The binder, an antibody Fv, covered a patch of helical surface and an adjoining loop on the CRISPR-associated endoribonuclease Cas2 from Aeropyrum.

Target sequence: MALRVVVVYDISDDGVRLRVARTLESWGLYRIQRSAFVGRMQRARMRDLARLLEGMIDPGTDTVHIIPLPSHEWERTLVLGTPWGERRVASAALLQG

Starting design: VH: QVQLQESGPGLVKPSETLSLTCTVSGGSMLGDRWSWVRQPPGKGLEWIGYIVVDGMTKYNPSLKSRLTISVDMSKSQFSLTLSSATAADTAVYYCARLKTRYSIYIFDYWGQGTLVTVSS VL: DIVMTQSPLSLPVTPGEPASISCRSSQSLLHKNGKTYLAWYLQKPGQSPQLLIYLASNRASGVPDRFSGSGSGTDFTLKISRVEAEDVGVYYCMQTLQTPYTFGQGTRLEIK

Backbone model:
Amino acid sequence: MALRVVVVYDISDDGVRLRVARTLESWGLYRIQRSAFVGRMQRARMRDLARLLEGMIDPGTDTVHIIPLPSHEWERTLVLGTPWGERRVASAALLQG
Amino acid sequence: QVQLQESGPGLVKPSETLSLTCTVSGGSMLGDRWSWVRQPPGKGLEWIGYIVVDGMTKYNPSLKSRLTISVDMSKSQFSLTLSSATAADTAVYYCARLKTRYSIYIFDYWGQGTLVTVSS
Amino acid sequence: DIVMTQSPLSLPVTPGEPASISCRSSQSLLHKNGKTYLAWYLQKPGQSPQLLIYLASNRASGVPDRFSGSGSGTDFTLKISRVEAEDVGVYYCMQTLQTPYTFGQGTRLEIK
């Protein structure tokens, strides 16, 4: 069963931070906030993502949380304010996950 | 179980590009830092750089302007190019895996090394 | 760049005697995660380097207990309690706290 996986991070190096964001996008996740991404993936792929990110980051200055959720719990997410992605396309529609 | 093997020309003319490939077998390339280290004859070890399979690289600043490391997951290979070679680049070149799991950061697997001589 | 300085650079030892190799880093190798990123490698004649000690004091798998690592901050020591003929080669300390990763100059251990 596929999960919704939320990835949030605090990464000090600008180059690493950009690369992590591009990696998350290439794995089918989309940005929901400056340092937060979400997408569907199987648990095995989530573990592969974690292994990849561990090689990219510095554990003393960086933190990454990879949060698996059942999709129905993700769908209950409350979004306050204007969703990050929808502001960029000049849309008032809220981003739901 | 994981094995690394360097390949490439053993002789390079000055000003030409030094190129080497490391073939990885017996394991996945996912996760770790796939690295190059060199050793001039009779001298110590010098770290060159690494690549993570998503394309992220780190290079020794002493070589950065001439250095490219790349990876081809479909062939289980990663490669080194060093442009504008000089006699100072003559060395045994090793590929090695820097293990990152549990934040250990050690070289646990090394290739046998290949001597590259830069000479006219 | 973190400079790694080893001493001595040449170490003749009689079999059965102890040996001690010093490594000093130009700055602390203690990481914010509590780990000290100092490793020791042995390069036997004609071979690739092999890991002996990681995180300053942990023996790698298969490494005899006559090898021990100690030290903290900037000063580190590799000890061999009783040198055997198979221990000949060049010993390198190496830091992986930050790039560029750097090695000491090497200590050549020889039997005399």

Residues are numbered sequentially along each chain. At the start, the heavy chain lay across the target's helical residues V16, R19, D48, R51, L52, E54, G55 and M56. Its CDR-H3 also reached the target loop from I57 to G60, which it shared with the light chain's CDR-L1. All structures and outcomes here were computed, and none was confirmed by experiment. Each mutant was made from, and compared with, the best design up to that point, called the reference.

## Heavy-chain G55R with light-chain H31R

The first mutant combined heavy-chain G55R in CDR-H2 with light-chain H31R in CDR-L1. The glycine had only grazed target R19, while the histidine had hydrogen-bonded to target D58 and the G60 backbone and rested against P59 and G60. In this mutant, predicted recognition of the target was improved over the starting design, and it became the reference.

Light-chain R31 formed a salt bridge with target D58 and still touched G60, and the backbone of heavy-chain R55 hydrogen-bonded to target R19. Pairing a full positive charge with the aspartate plausibly helped, but neither edit was tested alone.

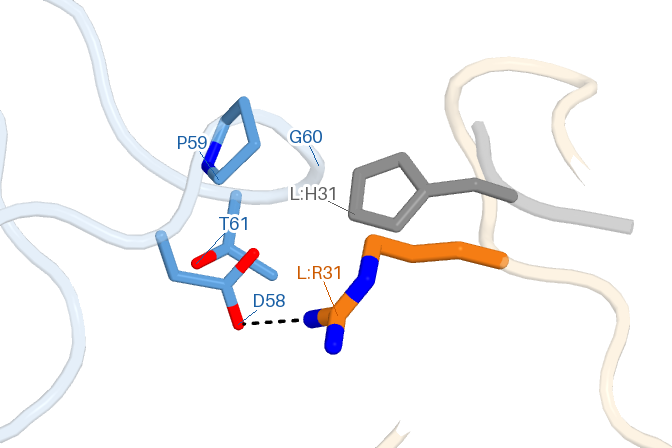
Light-chain H31R, with the old side chain in gray, the new one in orange and target D58, P59, G60 and T61 in blue. Dashes in these pictures mark polar contacts in a single prediction; the description keeps to bonds found in a majority of the models.

## Heavy-chain D54Q

D54Q replaced a CDR-H2 aspartate that had hydrogen-bonded to target T23 and leaned on L52. Once it was introduced, the antibody became a weaker binder in the prediction, and the reference stood.

The glutamine touched both target residues but made no hydrogen bond to T23. The shorter, charged aspartate was probably better placed to accept that bond from the threonine hydroxyl.

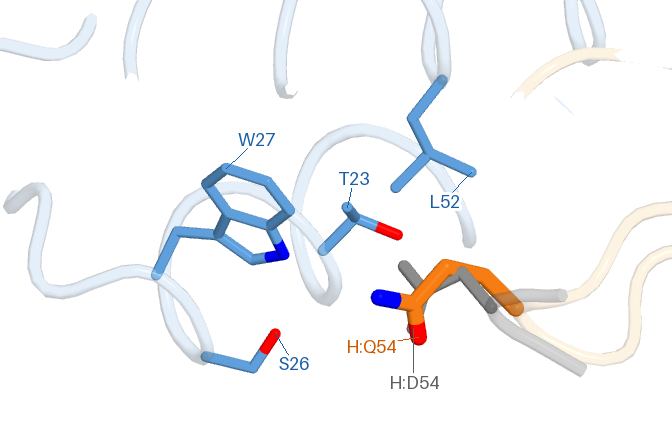
Heavy-chain D54Q beside target T23, S26, W27 and L52.

## Heavy-chain V53I

V53I lengthened a CDR-H2 valine that had scarcely reached target L52. The edit was worth a look, because it improved predicted binding, and it was carried into the reference.

The isoleucine settled against target L52. One extra carbon likely closed a small gap between two hydrophobic side chains while preserving valine's branching near the backbone.

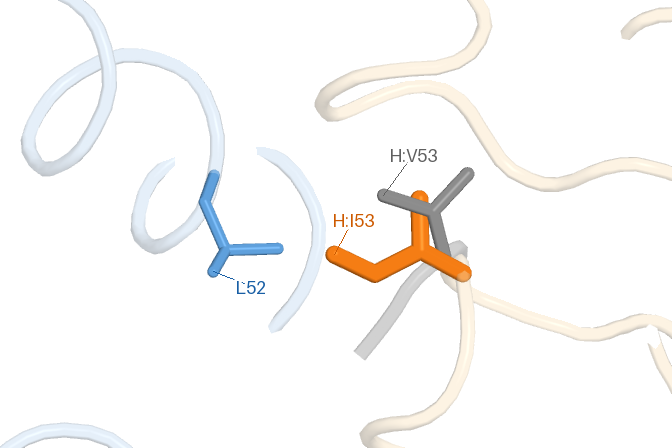
Heavy-chain V53I beside target L52.

## Heavy-chain F107I

F107I exchanged an aromatic ring for a branched side chain at a CDR-H3 position with no consistent target contact. In this mutant, modelled recognition was about equal to that of the reference, so the edit was not kept.

The isoleucine did not engage the target either. Elsewhere, heavy-chain Y105 gained a hydrogen bond to the target E54 backbone, while heavy-chain V52 lost contact with target M56. These indirect changes may have offset each other.

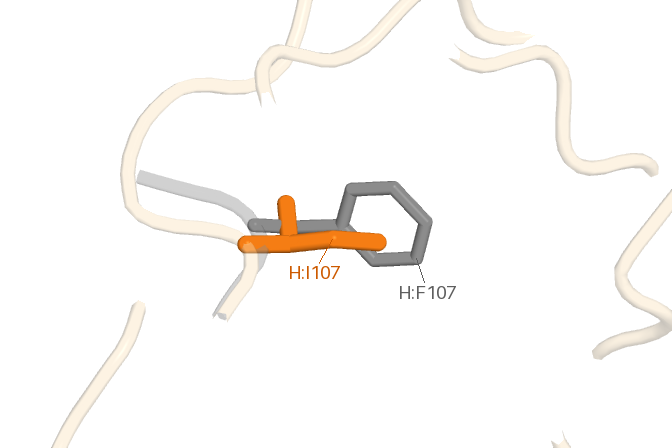
Heavy-chain F107I, with no target residue near enough to be drawn.

## Heavy-chain G31D

G31D added an acidic side chain in CDR-H1, where glycine had lightly brushed target R51, L52 and G55. With it, the antibody became a far weaker predicted binder, and the glycine stayed.

The complex could not be modelled reliably, leaving no new contacts to interpret. Although target R51 offered an opposite charge nearby, there may have been too little room for a side chain so close to the helix.

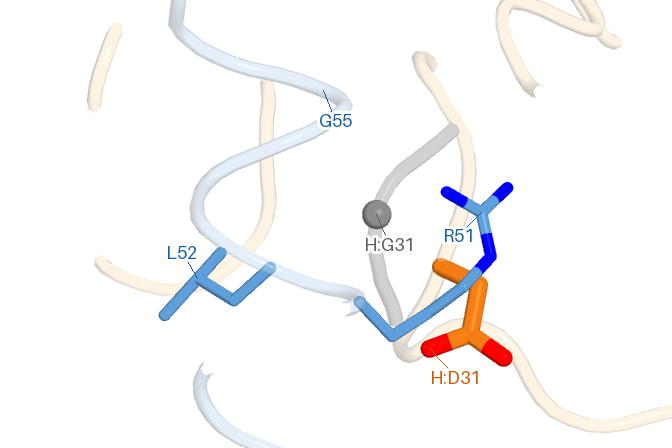
Heavy-chain G31D laid onto the reference pose, near target R51, L52 and G55.

## Heavy-chain L30K

L30K put a positive charge in place of a CDR-H1 leucine that had nestled against target D48, R51 and L52. The edit was instructive, because it severely impaired predicted binding, and it was dropped.

No trustworthy binding arrangement emerged. Lysine could in principle have paired with target D48, but its long, charged side chain may have been a poor neighbour for positive R51 and hydrophobic L52.

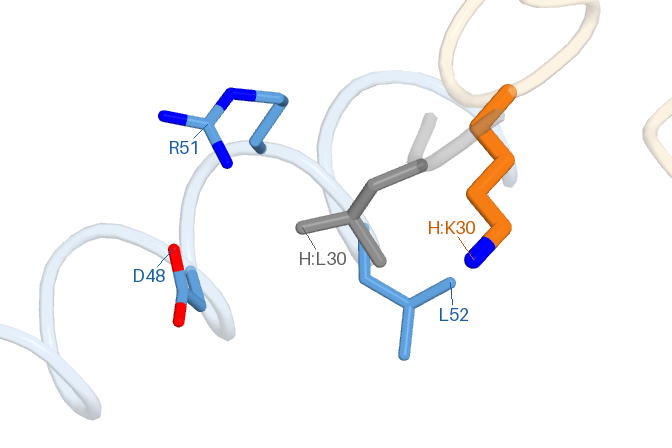
Heavy-chain L30K beside target D48, R51 and L52.

## Light-chain L97A

L97A trimmed a CDR-L3 leucine that had made no lasting contact with the target. In this mutant, computed recognition was improved over the reference, and the edit was carried forward.

The alanine made no lasting contact either, so the contacts did not explain the gain. An indirect effect on the neighbouring loops was possible.

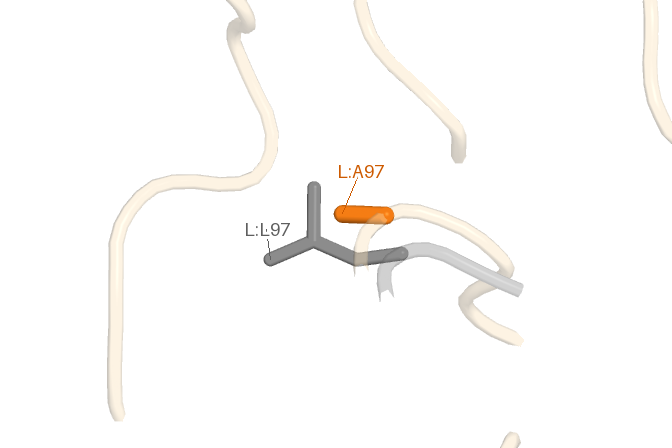
Light-chain L97A, with no target residue close enough to appear.

## Heavy-chain R33N

R33N shortened the CDR-H1 arginine that had hydrogen-bonded to the backbone of target G55 and I57. Once it was introduced, the antibody was predicted to bind far more weakly, and the reference was retained.

The asparagine only skimmed target G55, and both bonds were gone. Arginine can deliver several hydrogen-bond donors to the exposed carbonyls at the end of a helix, and asparagine was probably too short to do so.

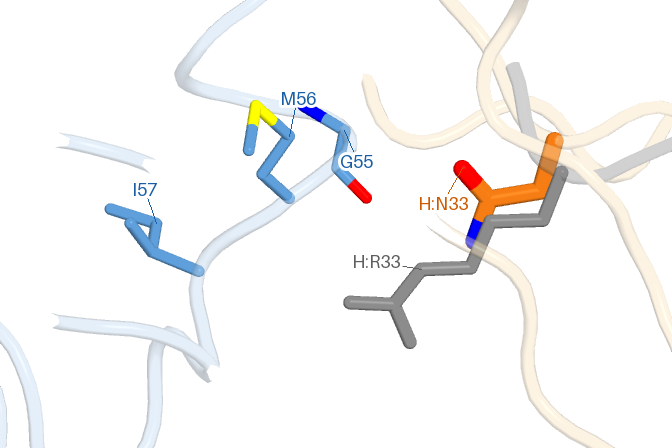
Heavy-chain R33N beside target G55, M56 and I57.

## Heavy-chain V52S

V52S placed a small polar residue in CDR-H2, where valine had sat against target G55 and M56. The edit deserved attention, because it greatly impaired modelled binding, and it was discarded.

The serine had no stable target contact, and its neighbours shifted. Heavy-chain R55 lost its contacts with target T23, S26 and L52. Heavy-chain D54 gained a salt bridge and a backbone hydrogen bond to target R19, and the heavy-chain L30 backbone bonded to target R51. These polar gains apparently could not replace the snug fit around the valine.

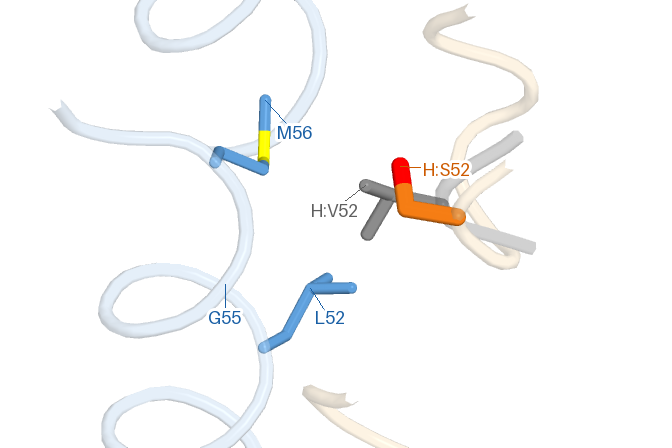
Heavy-chain V52S beside target L52, G55 and M56.

## Heavy-chain G31E

G31E brought a longer acidic side chain to the glycine that had just touched target R51, L52 and G55. In this mutant, predicted recognition was far poorer than in the reference, which remained unchanged.

As with aspartate, the antibody could not be placed with confidence. Extra reach was no remedy, which suggested that the position needed glycine's small size or backbone flexibility.

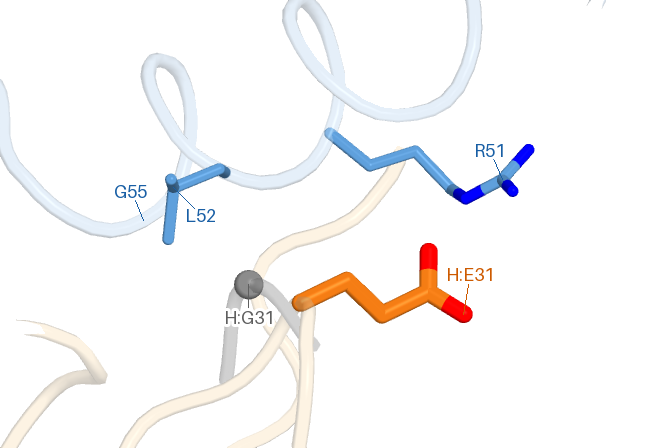
Heavy-chain G31E beside target R51, L52 and G55.

## Heavy-chain G31R with R101H

G31R changed the same glycine, and R101H replaced a CDR-H3 arginine that had lain against target R51 despite their like charges. With both edits, the antibody became a much weaker binder in the prediction, and neither was kept.

Heavy-chain H101 hydrogen-bonded to target E54, but heavy-chain R31 now pressed its own positive charge against target R51. Heavy-chain D32 lost a salt bridge with that residue, and heavy-chain L30 came away from target R51 and L52. Crowding in CDR-H1 would fit the other results at this glycine, although the two edits could not be judged separately.

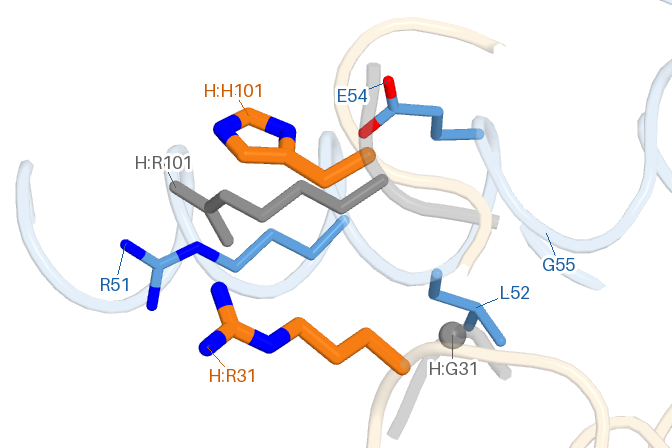
Heavy-chain G31R and R101H beside target R51, L52, E54 and G55.

## Heavy-chain M56R with R101L

M56R altered a CDR-H2 methionine that had rested on target V16, R19 and M56, while R101L removed the positive charge next to target R51. The pair was informative, because it sharply impaired expected binding, and it was set aside.

The modelled complex was too uncertain to yield contacts. An arginine may have been unsuited to a partly hydrophobic patch bordered by target R19, but the loss of heavy-chain R101 could also have contributed.

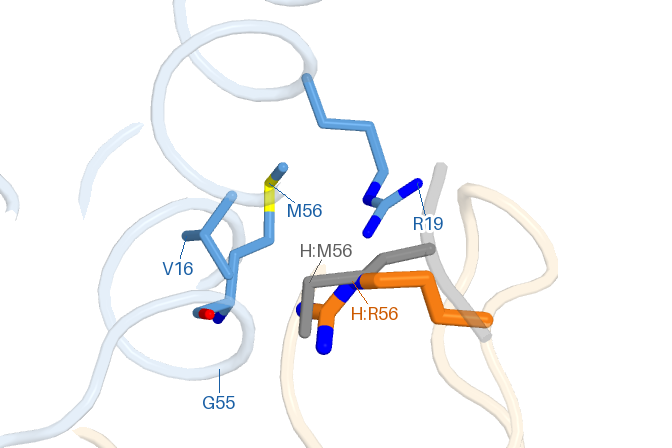
Heavy-chain M56R beside target V16, R19, G55 and M56.

## Heavy-chain M56L

M56L substituted another hydrophobic residue for the methionine lying on target V16, R19 and M56. In this mutant, computed recognition roughly matched that of the reference, so the methionine remained.

The leucine touched the same target residues, and heavy-chain K58 gained a salt bridge with target D13 without evident net benefit. The patch seemed to accept either nonpolar side chain.

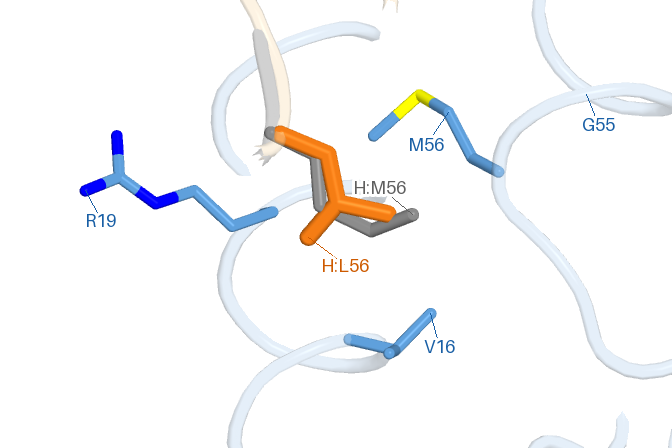
Heavy-chain M56L beside target V16, R19, G55 and M56.

## Heavy-chain R33Y with light-chain Y37P

Heavy-chain R33Y replaced the arginine bonded to the target backbone at G55 and I57, and light-chain Y37P replaced a CDR-L1 tyrosine in faint contact with target P59. Once both were introduced, the antibody became a far weaker predicted binder, and the reference stood.

No dependable pose was found. Tyrosine probably could not reproduce the arginine's bonds, in line with R33N, but proline may also have distorted the light-chain loop.

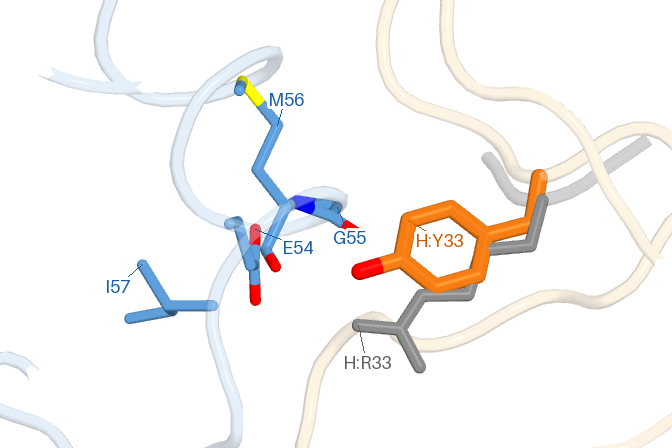
Heavy-chain R33Y laid onto the reference pose, near target E54, G55, M56 and I57.

## Heavy-chain L30H

L30H set a ring where leucine had met target D48, R51 and L52. The edit merited a look, because it strongly impaired predicted binding, and it was not adopted.

The histidine touched target W27, D48 and L52 and hydrogen-bonded to the D48 backbone. However, it no longer lay against target R51, which also lost its hydrogen bond with heavy-chain T100. The rigid ring may have disturbed the arrangement around that arginine.

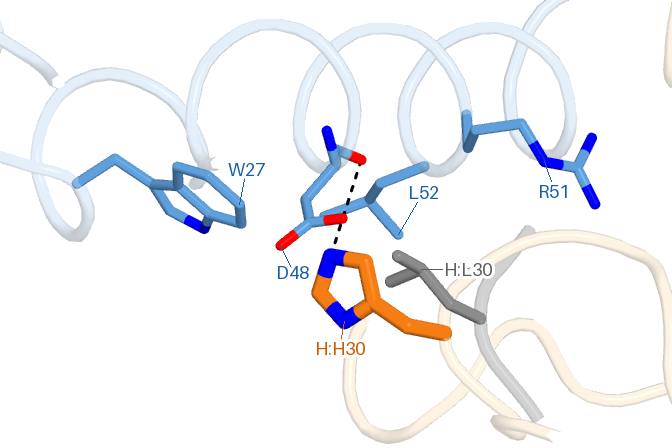
Heavy-chain L30H beside target W27, D48, R51 and L52.

## Heavy-chain L30N

L30N exchanged the same leucine, against target D48, R51 and L52, for a polar residue of similar shape. With it, the antibody was predicted to be neither appreciably tighter nor weaker, and the leucine was retained.

The asparagine kept contact with target R51 and L52 and hydrogen-bonded to the D48 backbone. Taken with lysine and histidine, this suggested that a compact, neutral side chain mattered more here than hydrophobicity.

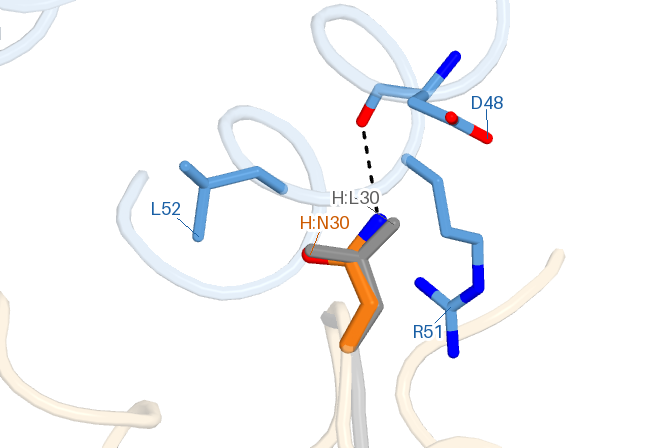
Heavy-chain L30N beside target D48, R51 and L52.

## The final design and what the predictions favored

The best design carried heavy-chain V53I and G55R with light-chain H31R and L97A. It was predicted to bind far better than the starting design, with a confidently modelled interface.

Final design: VH: QVQLQESGPGLVKPSETLSLTCTVSGGSMLGDRWSWVRQPPGKGLEWIGYIVIDRMTKYNPSLKSRLTISVDMSKSQFSLTLSSATAADTAVYYCARLKTRYSIYIFDYWGQGTLVTVSS VL: DIVMTQSPLSLPVTPGEPASISCRSSQSLLRKNGKTYLAWYLQKPGQSPQLLIYLASNRASGVPDRFSGSGSGTDFTLKISRVEAEDVGVYYCMQTAQTPYTFGQGTRLEIK

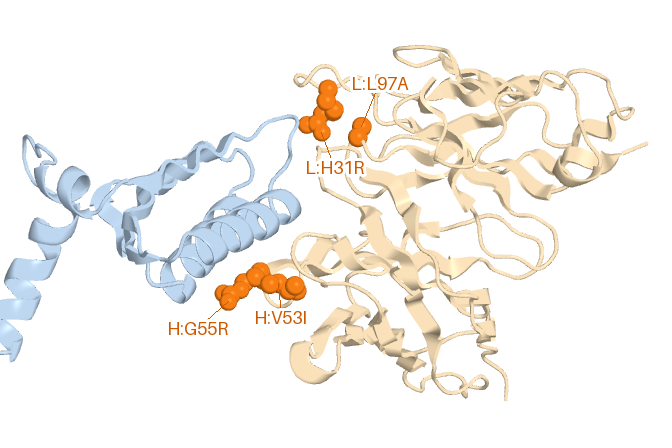
The whole final complex, with the target in pale blue, the binder in pale orange and the side chains that differ from the start as orange spheres.

Over target V16, L52 and M56, the predictions favored hydrophobic heavy-chain side chains: valine at 52, isoleucine at 53, and methionine or leucine at 56. Beside them, aspartate was preferred to glutamine at heavy-chain 54, and heavy-chain R55 ended up lying across target T23, L52 and M56 with a hydrogen bond to S26.

Around target R51, they favored leucine or asparagine at heavy-chain 30 and glycine at 31, with heavy-chain D32 and T100 as polar partners. The target backbone at G55 and I57 called for the long reach of heavy-chain R33. Along the target loop, heavy-chain S103 and Y105 covered P59, and light-chain R31 paired with D58, though its benefit was never separated from that of heavy-chain R55.

The heavy-chain changes the predictions most disfavored were adding a charged side chain at 31, putting lysine or histidine at 30, giving up the arginine at 33 and placing serine at 52. New polar contacts did not rescue mutants that lost the close fit against the target's helices.